Designing a nanobody against ribosomal protein L11 methyltransferase

The target was a ribosomal protein L11 methyltransferase from a termite gut metagenome, possibly just one domain of it. The site comprised an acidic helix, the neighbouring strands and loop, and a tryptophan-bearing helix near the C-terminus.

Target sequence: MNYLEFTFHTIPSTEIIHDVLSAVLGEVGFDSFMEHECGIKGYIPKEAFNKEAMEEALRDFPLDDVRISYIWQEAEDKDWNEEWEKNRQ

Starting nanobody: QVQLVESGGGLVQAGGSLRLSCAASGSISTPYAMGWYRQAPGKQREVVATSLSSGLTFYADSVKGRFTISRDNDKNTVDLQMNNLKPEDTADYYCRAGVRIGPGIRRSYWGQGTQVTVSS

Backbone model:
Amino acid sequence: MNYLEFTFHTIPSTEIIHDVLSAVLGEVGFDSFMEHECGIKGYIPKEAFNKEAMEEALRDFPLDDVRISYIWQEAEDKDWNEEWEKNRQ
Amino acid sequence: QVQLVESGGGLVQAGGSLRLSCAASGSISTPYAMGWYRQAPGKQREVVATSLSSGLTFYADSVKGRFTISRDNDKNTVDLQMNNLKPEDTADYYCRAGVRIGPGIRRSYWGQGTQVTVSS
Repeated sequence: MNYLEFTFHTIPSTEIIHDVLSAVLGEVGFDSFMEHECGIKGYIPKEAFNKEAMEEALRDFPLDDVRISYIWQEAEDKDWNEEWEKNRQ
Repeated sequence: QVQLVESGGGLVQAGGSLRLSCAASGSISTPYAMGWYRQAPGKQREVVATSLSSGLTFYADSVKGRFTISRDNDKNTVDLQMNNLKPEDTADYYCRAGVRIGPGIRRSYWGQGTQVTVSS
């Protein structure tokens, strides 16, 4: 297993907030994201993960009045393009 | 595939200026985010500036007032104007782009980097 999967929940939940969150997480090593009900899932290689860097980036989130929470787990080793294709149906 | 190519790095004296440019190529829509990172030898990589397609921009505190990010959404380019450069700005500078690649799917891409050296 090479990846961690984070499920981020945002309040409020808007496309602009998800874009900003994806940009912020990308800056600390997350490489891909999927829309999720009221948030996004984010994916980061285990070897790139730095919890302090992520938490600092979330504390310094550049939009006001946005609450962000998350849970995480080890991700399956999948081709995410194939998973995206299945989920389009 | 999306490719990012940085240019504009080099050697400059303290107090001088450089302009970095990054072009995103490939079959992509307008990136939702483009930005600049830097990494100095022996240090962790840090964000320098980010520009969202919405027009929002963000800067690291250490560069506010000296650096200006700008982007051209028609050409998918992002530039970083760096003024009043200091030796502590010496680093490898990396372009990053966030791209929507499908419904509800975003992916992050990185350039190969361009070296900036600021001599005292």

Nothing was tested at the bench, so all structures and binding outcomes here are model predictions. Numbering runs sequentially along each chain, without an antibody scheme. Substitutions always refer to the binder, and each trial was compared with the baseline, the best design up to that point.

The first trial, R100N/R106Y/R107Y, gave a large predicted loss. In the starting CDR3, Arg100 formed salt bridges with target Glu15 and Asp19, and Arg106 with Asp19 and Glu35. The variant could not be placed reliably, perhaps because it had given up these pairings with an acidic surface.

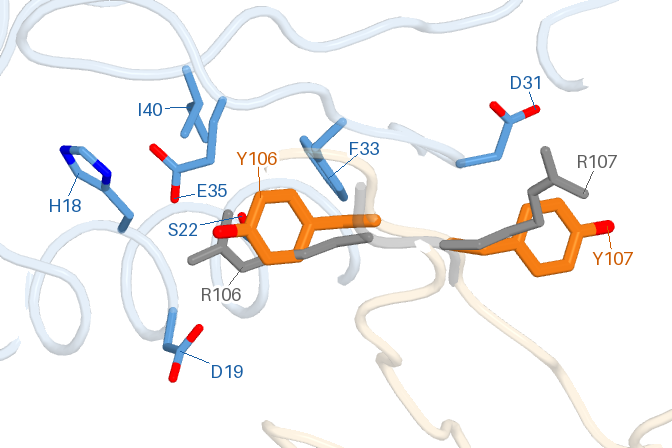
R106Y/R107Y overlaid on the earlier pose near target Asp19, Asp31 and Glu35, with old side chains gray, new ones orange and target residues blue. These views use one predicted model apiece and draw its polar contacts as dashes; the text counts only contacts that most of the models share.

I101V/S108N was expected to help and became the baseline. In CDR3, Val101 rested against target Trp84, where isoleucine had made no lasting contact. Asn108 kept the backbone hydrogen bond to target Asp31 and added a bond to the Phe30 backbone, plausibly through its longer reach. Either change could have been responsible.

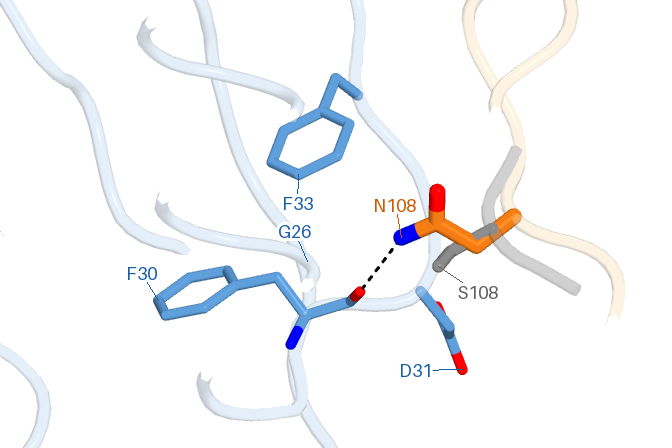
S108N beside target Phe30 and Asp31.

G104D/R107P/N108S was far inferior by the score. The bond to target Phe30 disappeared, and binder positions 105 and 107 both lost their packing against target Trp84. Asp104 kept the backbone bond to target Glu35, although it brought a negative charge near that acid.

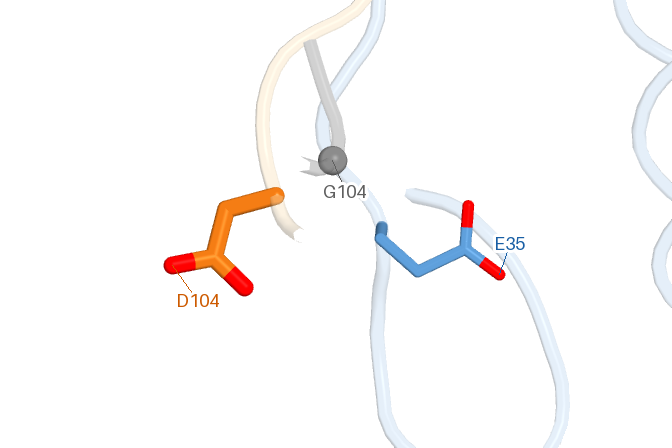
G104D beside target Glu35.

A predicted loss followed V101F/N108G. Phe101 lay against target Arg88 instead of Trp84. Gly108 preserved the backbone bond to target Asp31 but, lacking a side chain, no longer bonded to Phe30. Both contacts gained with Val101 and Asn108 were thus gone.

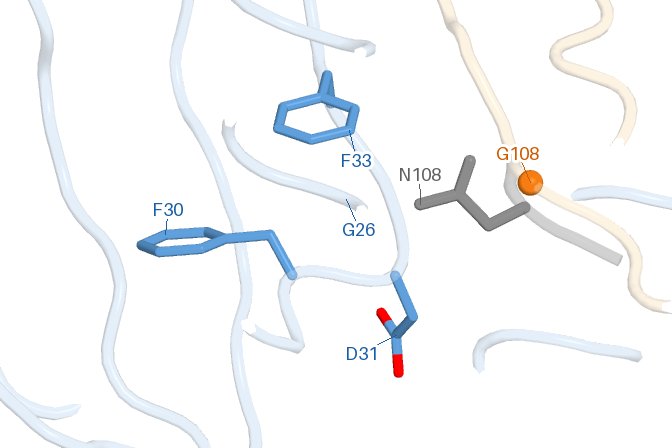
N108G near target Phe30 and Asp31.

T50Q/R100D/I105V was expected to hurt badly. Gln50 in CDR2 still hydrogen-bonded to target Glu27, but reversing the charge at binder position 100 removed the salt bridges to Glu15 and Asp19. The shorter Val105 also lost isoleucine's packing on target Trp84 and Asn87.

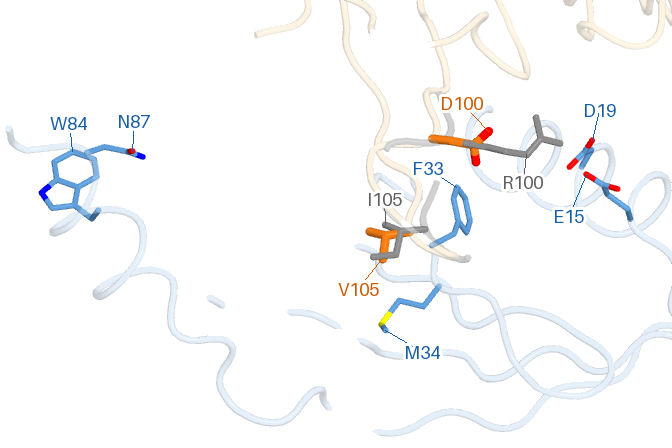
I105V/R100D with target Glu15, Asp19, Trp84 and Asn87.

With G104W/R107H came a large predicted loss, which the contacts did not explain. Trp104 kept the backbone bond to target Glu35, while His107 stayed against Trp84 and added contacts with Asp31 and Ser32. Losing glycine's flexibility or arginine's charge may have mattered.

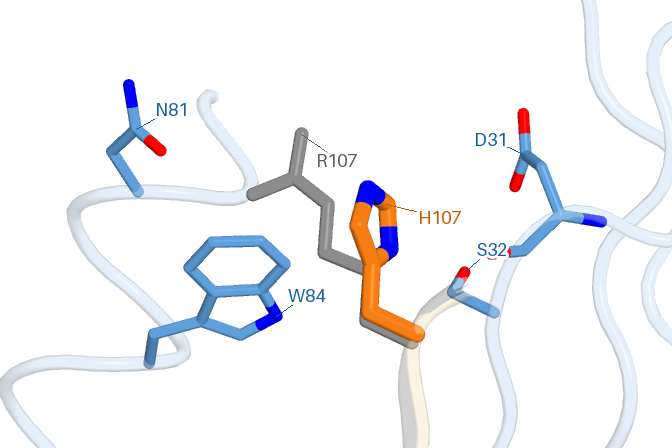
R107H among target Asp31, Ser32 and Trp84.

V101W/R106Y proved far inferior by the score, and no dependable binding arrangement emerged. It replaced the small valine against target Trp84 with a bulky ring and again removed the Arg106 salt bridges. As before, tyrosine's effect could not be separated from that of its companions.

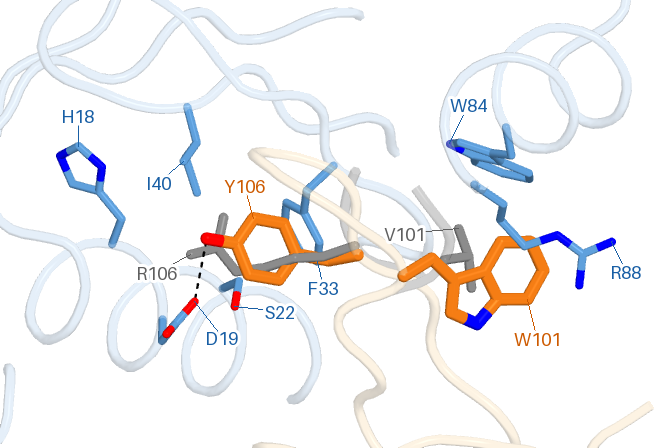
R106Y/V101W near target Asp19, Phe33 and Trp84.

L52I/F58Y/R106W produced a large predicted gain and became the baseline. Trp106 gave up arginine's salt bridges but kept the backbone bond to target Phe33, hydrogen-bonded to Ser22, and packed against Ser22, Phe33, Met34, Glu35 and Ile40. An indole suits such a patch, offering a broad nonpolar face and a hydrogen-bond donor. In CDR2, position 52 moved from target Val20 to Glu15, Ile16 and Asp19, and position 58 from Pro62 to Ile16 and Leu63.

The whole nanobody shifted too: its Arg45 now paired with target Glu27, and its Thr50 bonded to Asp19. The gain belonged to the three substitutions together.

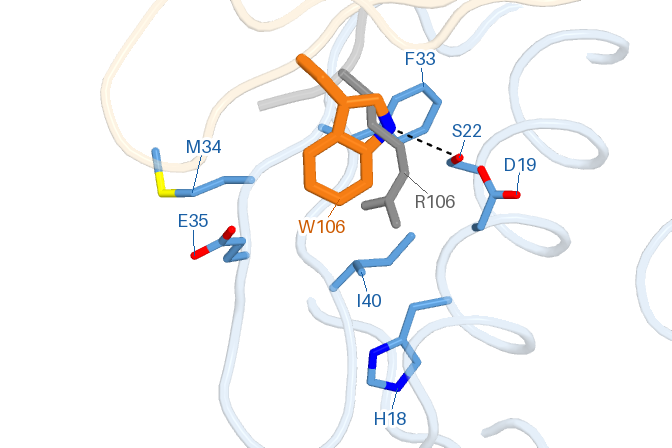
R106W among target Ser22, Phe33, Met34, Glu35 and Ile40.

Y32H/Y58R was expected to hurt considerably. Tyr32 in CDR1 had hydrogen-bonded to target Asp19 and Ser22, whereas the shorter histidine only grazed Asp19. Binder Arg96 lost its bond to Ser22 as well. Arg58 still lay against target Ile16 and Leu63, though those nonpolar residues probably suited a ring better.

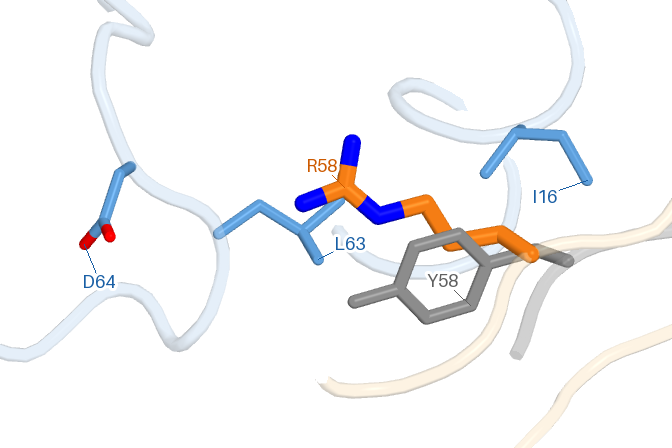
Y58R beside target Ile16 and Leu63.

For Y32N/Y58R/V101A the predicted loss was large, and the complex could not be modelled with confidence. Val101 had only brushed target Trp84 in this baseline, so removing the two better-engaged tyrosines seemed the likelier cause.

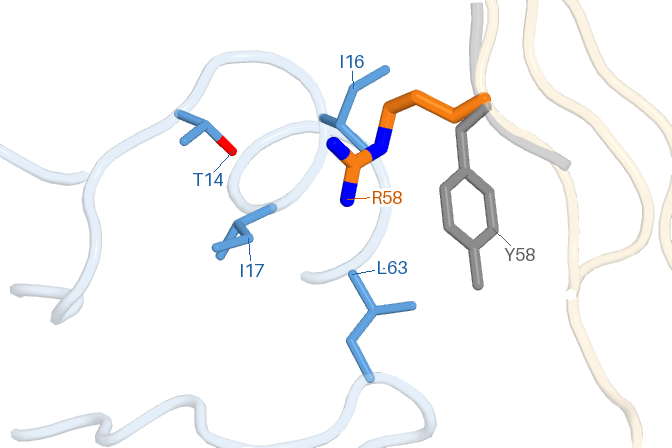
Y58R overlaid on the earlier pose near target Ile16 and Leu63.

A33K/R100K/N108Y came out far inferior by the score. Position 100 had no stable contact before or after. Lys33 pressed against target Asp19, and Tyr108 bonded to Asp19 and Ser22, but the nanobody shifted and its Arg96 lost its links to those same residues. The larger side chains may have displaced a better partner.

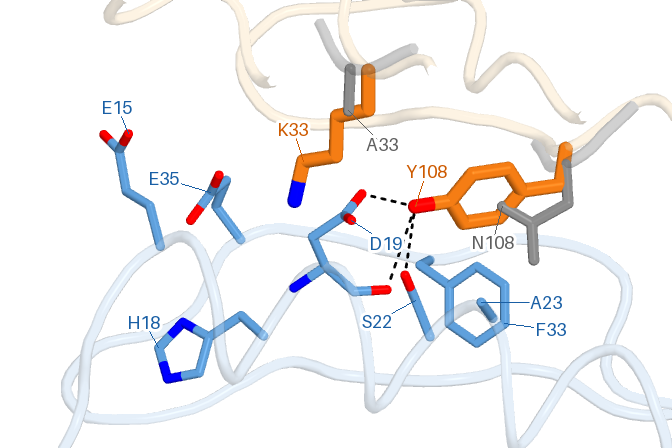
N108Y/A33K around target Asp19, Ser22 and Ala23.

I28S/S54H/W106I brought a large predicted loss. Position 28 stayed clear of the interface, while His54 lost serine's hydrogen bond to target Glu15. Ile106 held the backbone bond to target Phe33 but lost tryptophan's packing and its bond to Ser22.

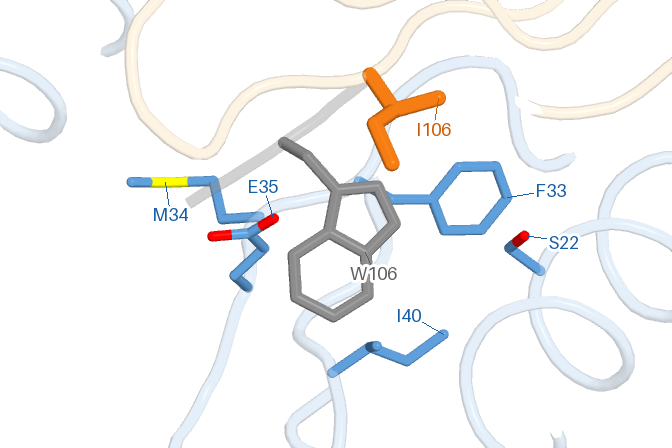
W106I near target Ser22, Phe33 and Ile40.

R96H/W106F was expected to hurt severely. In CDR3, His96 made none of arginine's contacts with target Asp19, Ser22 and Ala23. The nanobody adopted a different orientation, with Phe106, which lacks the indole's donor, lying against target Gly26 and Phe33.

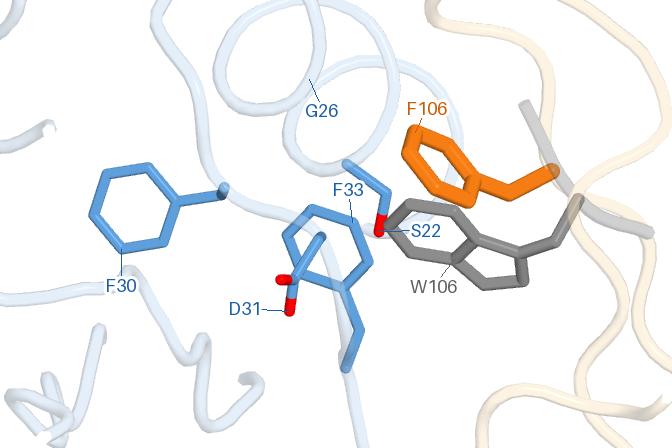
W106F near target Gly26 and Phe33, with the old binder overlaid on the new pose.

I52L/W106I was far inferior by the score. Leu52 touched the same target residues as isoleucine, whereas Ile106 kept only the Phe33 backbone bond and packing on Glu35. Since the change at 52 was conservative, the missing tryptophan was the more probable cause.

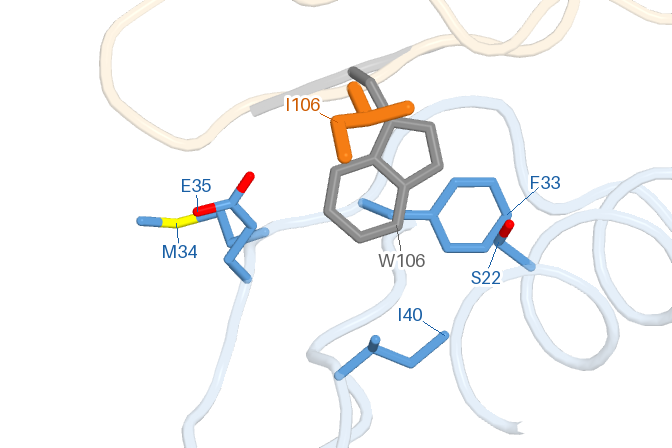
W106I beside target Phe33, Met34 and Glu35.

A large predicted loss accompanied I28K/R96E. Position 28 again made no lasting contact. Glu96 forfeited the salt bridge to target Asp19 and sat near Glu27, where like charges would repel. The nanobody shifted, and its Arg45 and Thr50 lost their bonds to target Glu27 and Asp19.

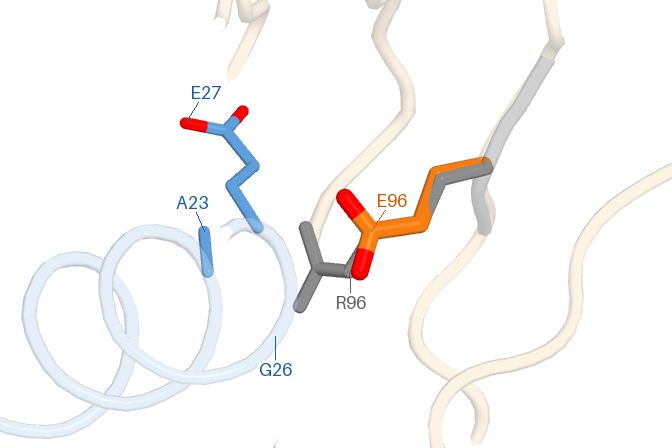
R96E near target Ala23 and Glu27, with the old binder overlaid on the new pose.

A33S/L56R was expected to help and was carried forward. Ser33 in CDR1 turned a glancing contact with target Asp19 into a hydrogen bond. Arg56 in CDR2 preserved leucine's packing on target Glu15 and Ile16 and added a salt bridge to Glu15, as its long stem and charged tip allow. Neither was tried alone.

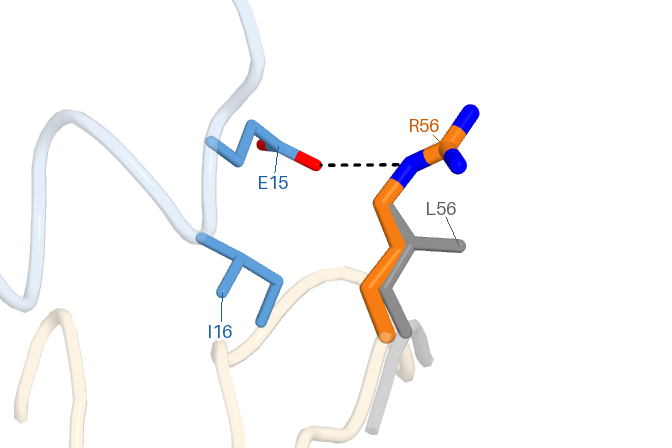
L56R beside target Glu15 and Ile16.

S33E/S54W/G104M led to a large predicted loss, with no trustworthy placement on the target. The two serines had bonded to target Asp19 and Glu15, and Gly104 to the Glu35 backbone. An acid facing Asp19 and extra bulk at the other positions were plausible causes.

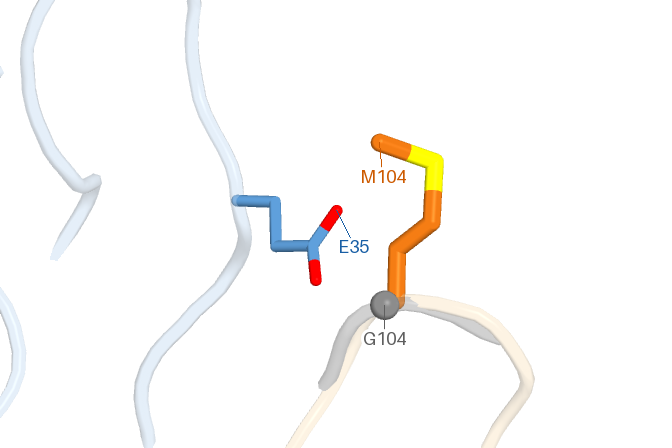
G104M beside target Glu35.

The best design overall carried A33S/L52I/L56R/F58Y/I101V/R106W/S108N. It was far superior to the start by the score, with a confidently predicted interface.

Final nanobody: QVQLVESGGGLVQAGGSLRLSCAASGSISTPYSMGWYRQAPGKQREVVATSISSGRTYYADSVKGRFTISRDNDKNTVDLQMNNLKPEDTADYYCRAGVRVGPGIWRNYWGQGTQVTVSS

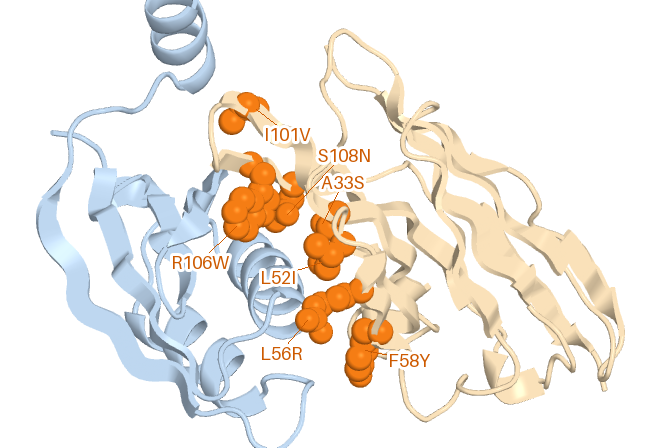
The final complex, with the target pale blue, the binder pale orange and side chains that differ from the start as orange spheres.

Taken together, the predictions favored meeting this target's acidic helix with positive charges and hydrogen-bond donors. Target Asp19 was the hub, engaged by binder Arg96, Ser33 and Thr50, with Tyr32 packed alongside. Binder Ser54 and Arg56 served target Glu15, and Arg45 paired with Glu27.

The less polar patches favored well-fitted packing: binder Trp106 between target Ser22 and the Phe33 strand, Ile52 and Tyr58 around target Ile16 and Leu63, and Val101, Pro103 and Ile105 against target Trp80 and Trp84. Binder Gly104 and Trp106 held the strand through backbone bonds, while Asn108 bonded to the backbone of target Ser22.

The predictions disfavored acids facing the acidic helix, and variants that replaced binder Tyr32, Arg96, Gly104 or Trp106, although each such change came with others. Extra contacts alone were no guide, especially when they came at the expense of the network around target Asp19 and Ser22.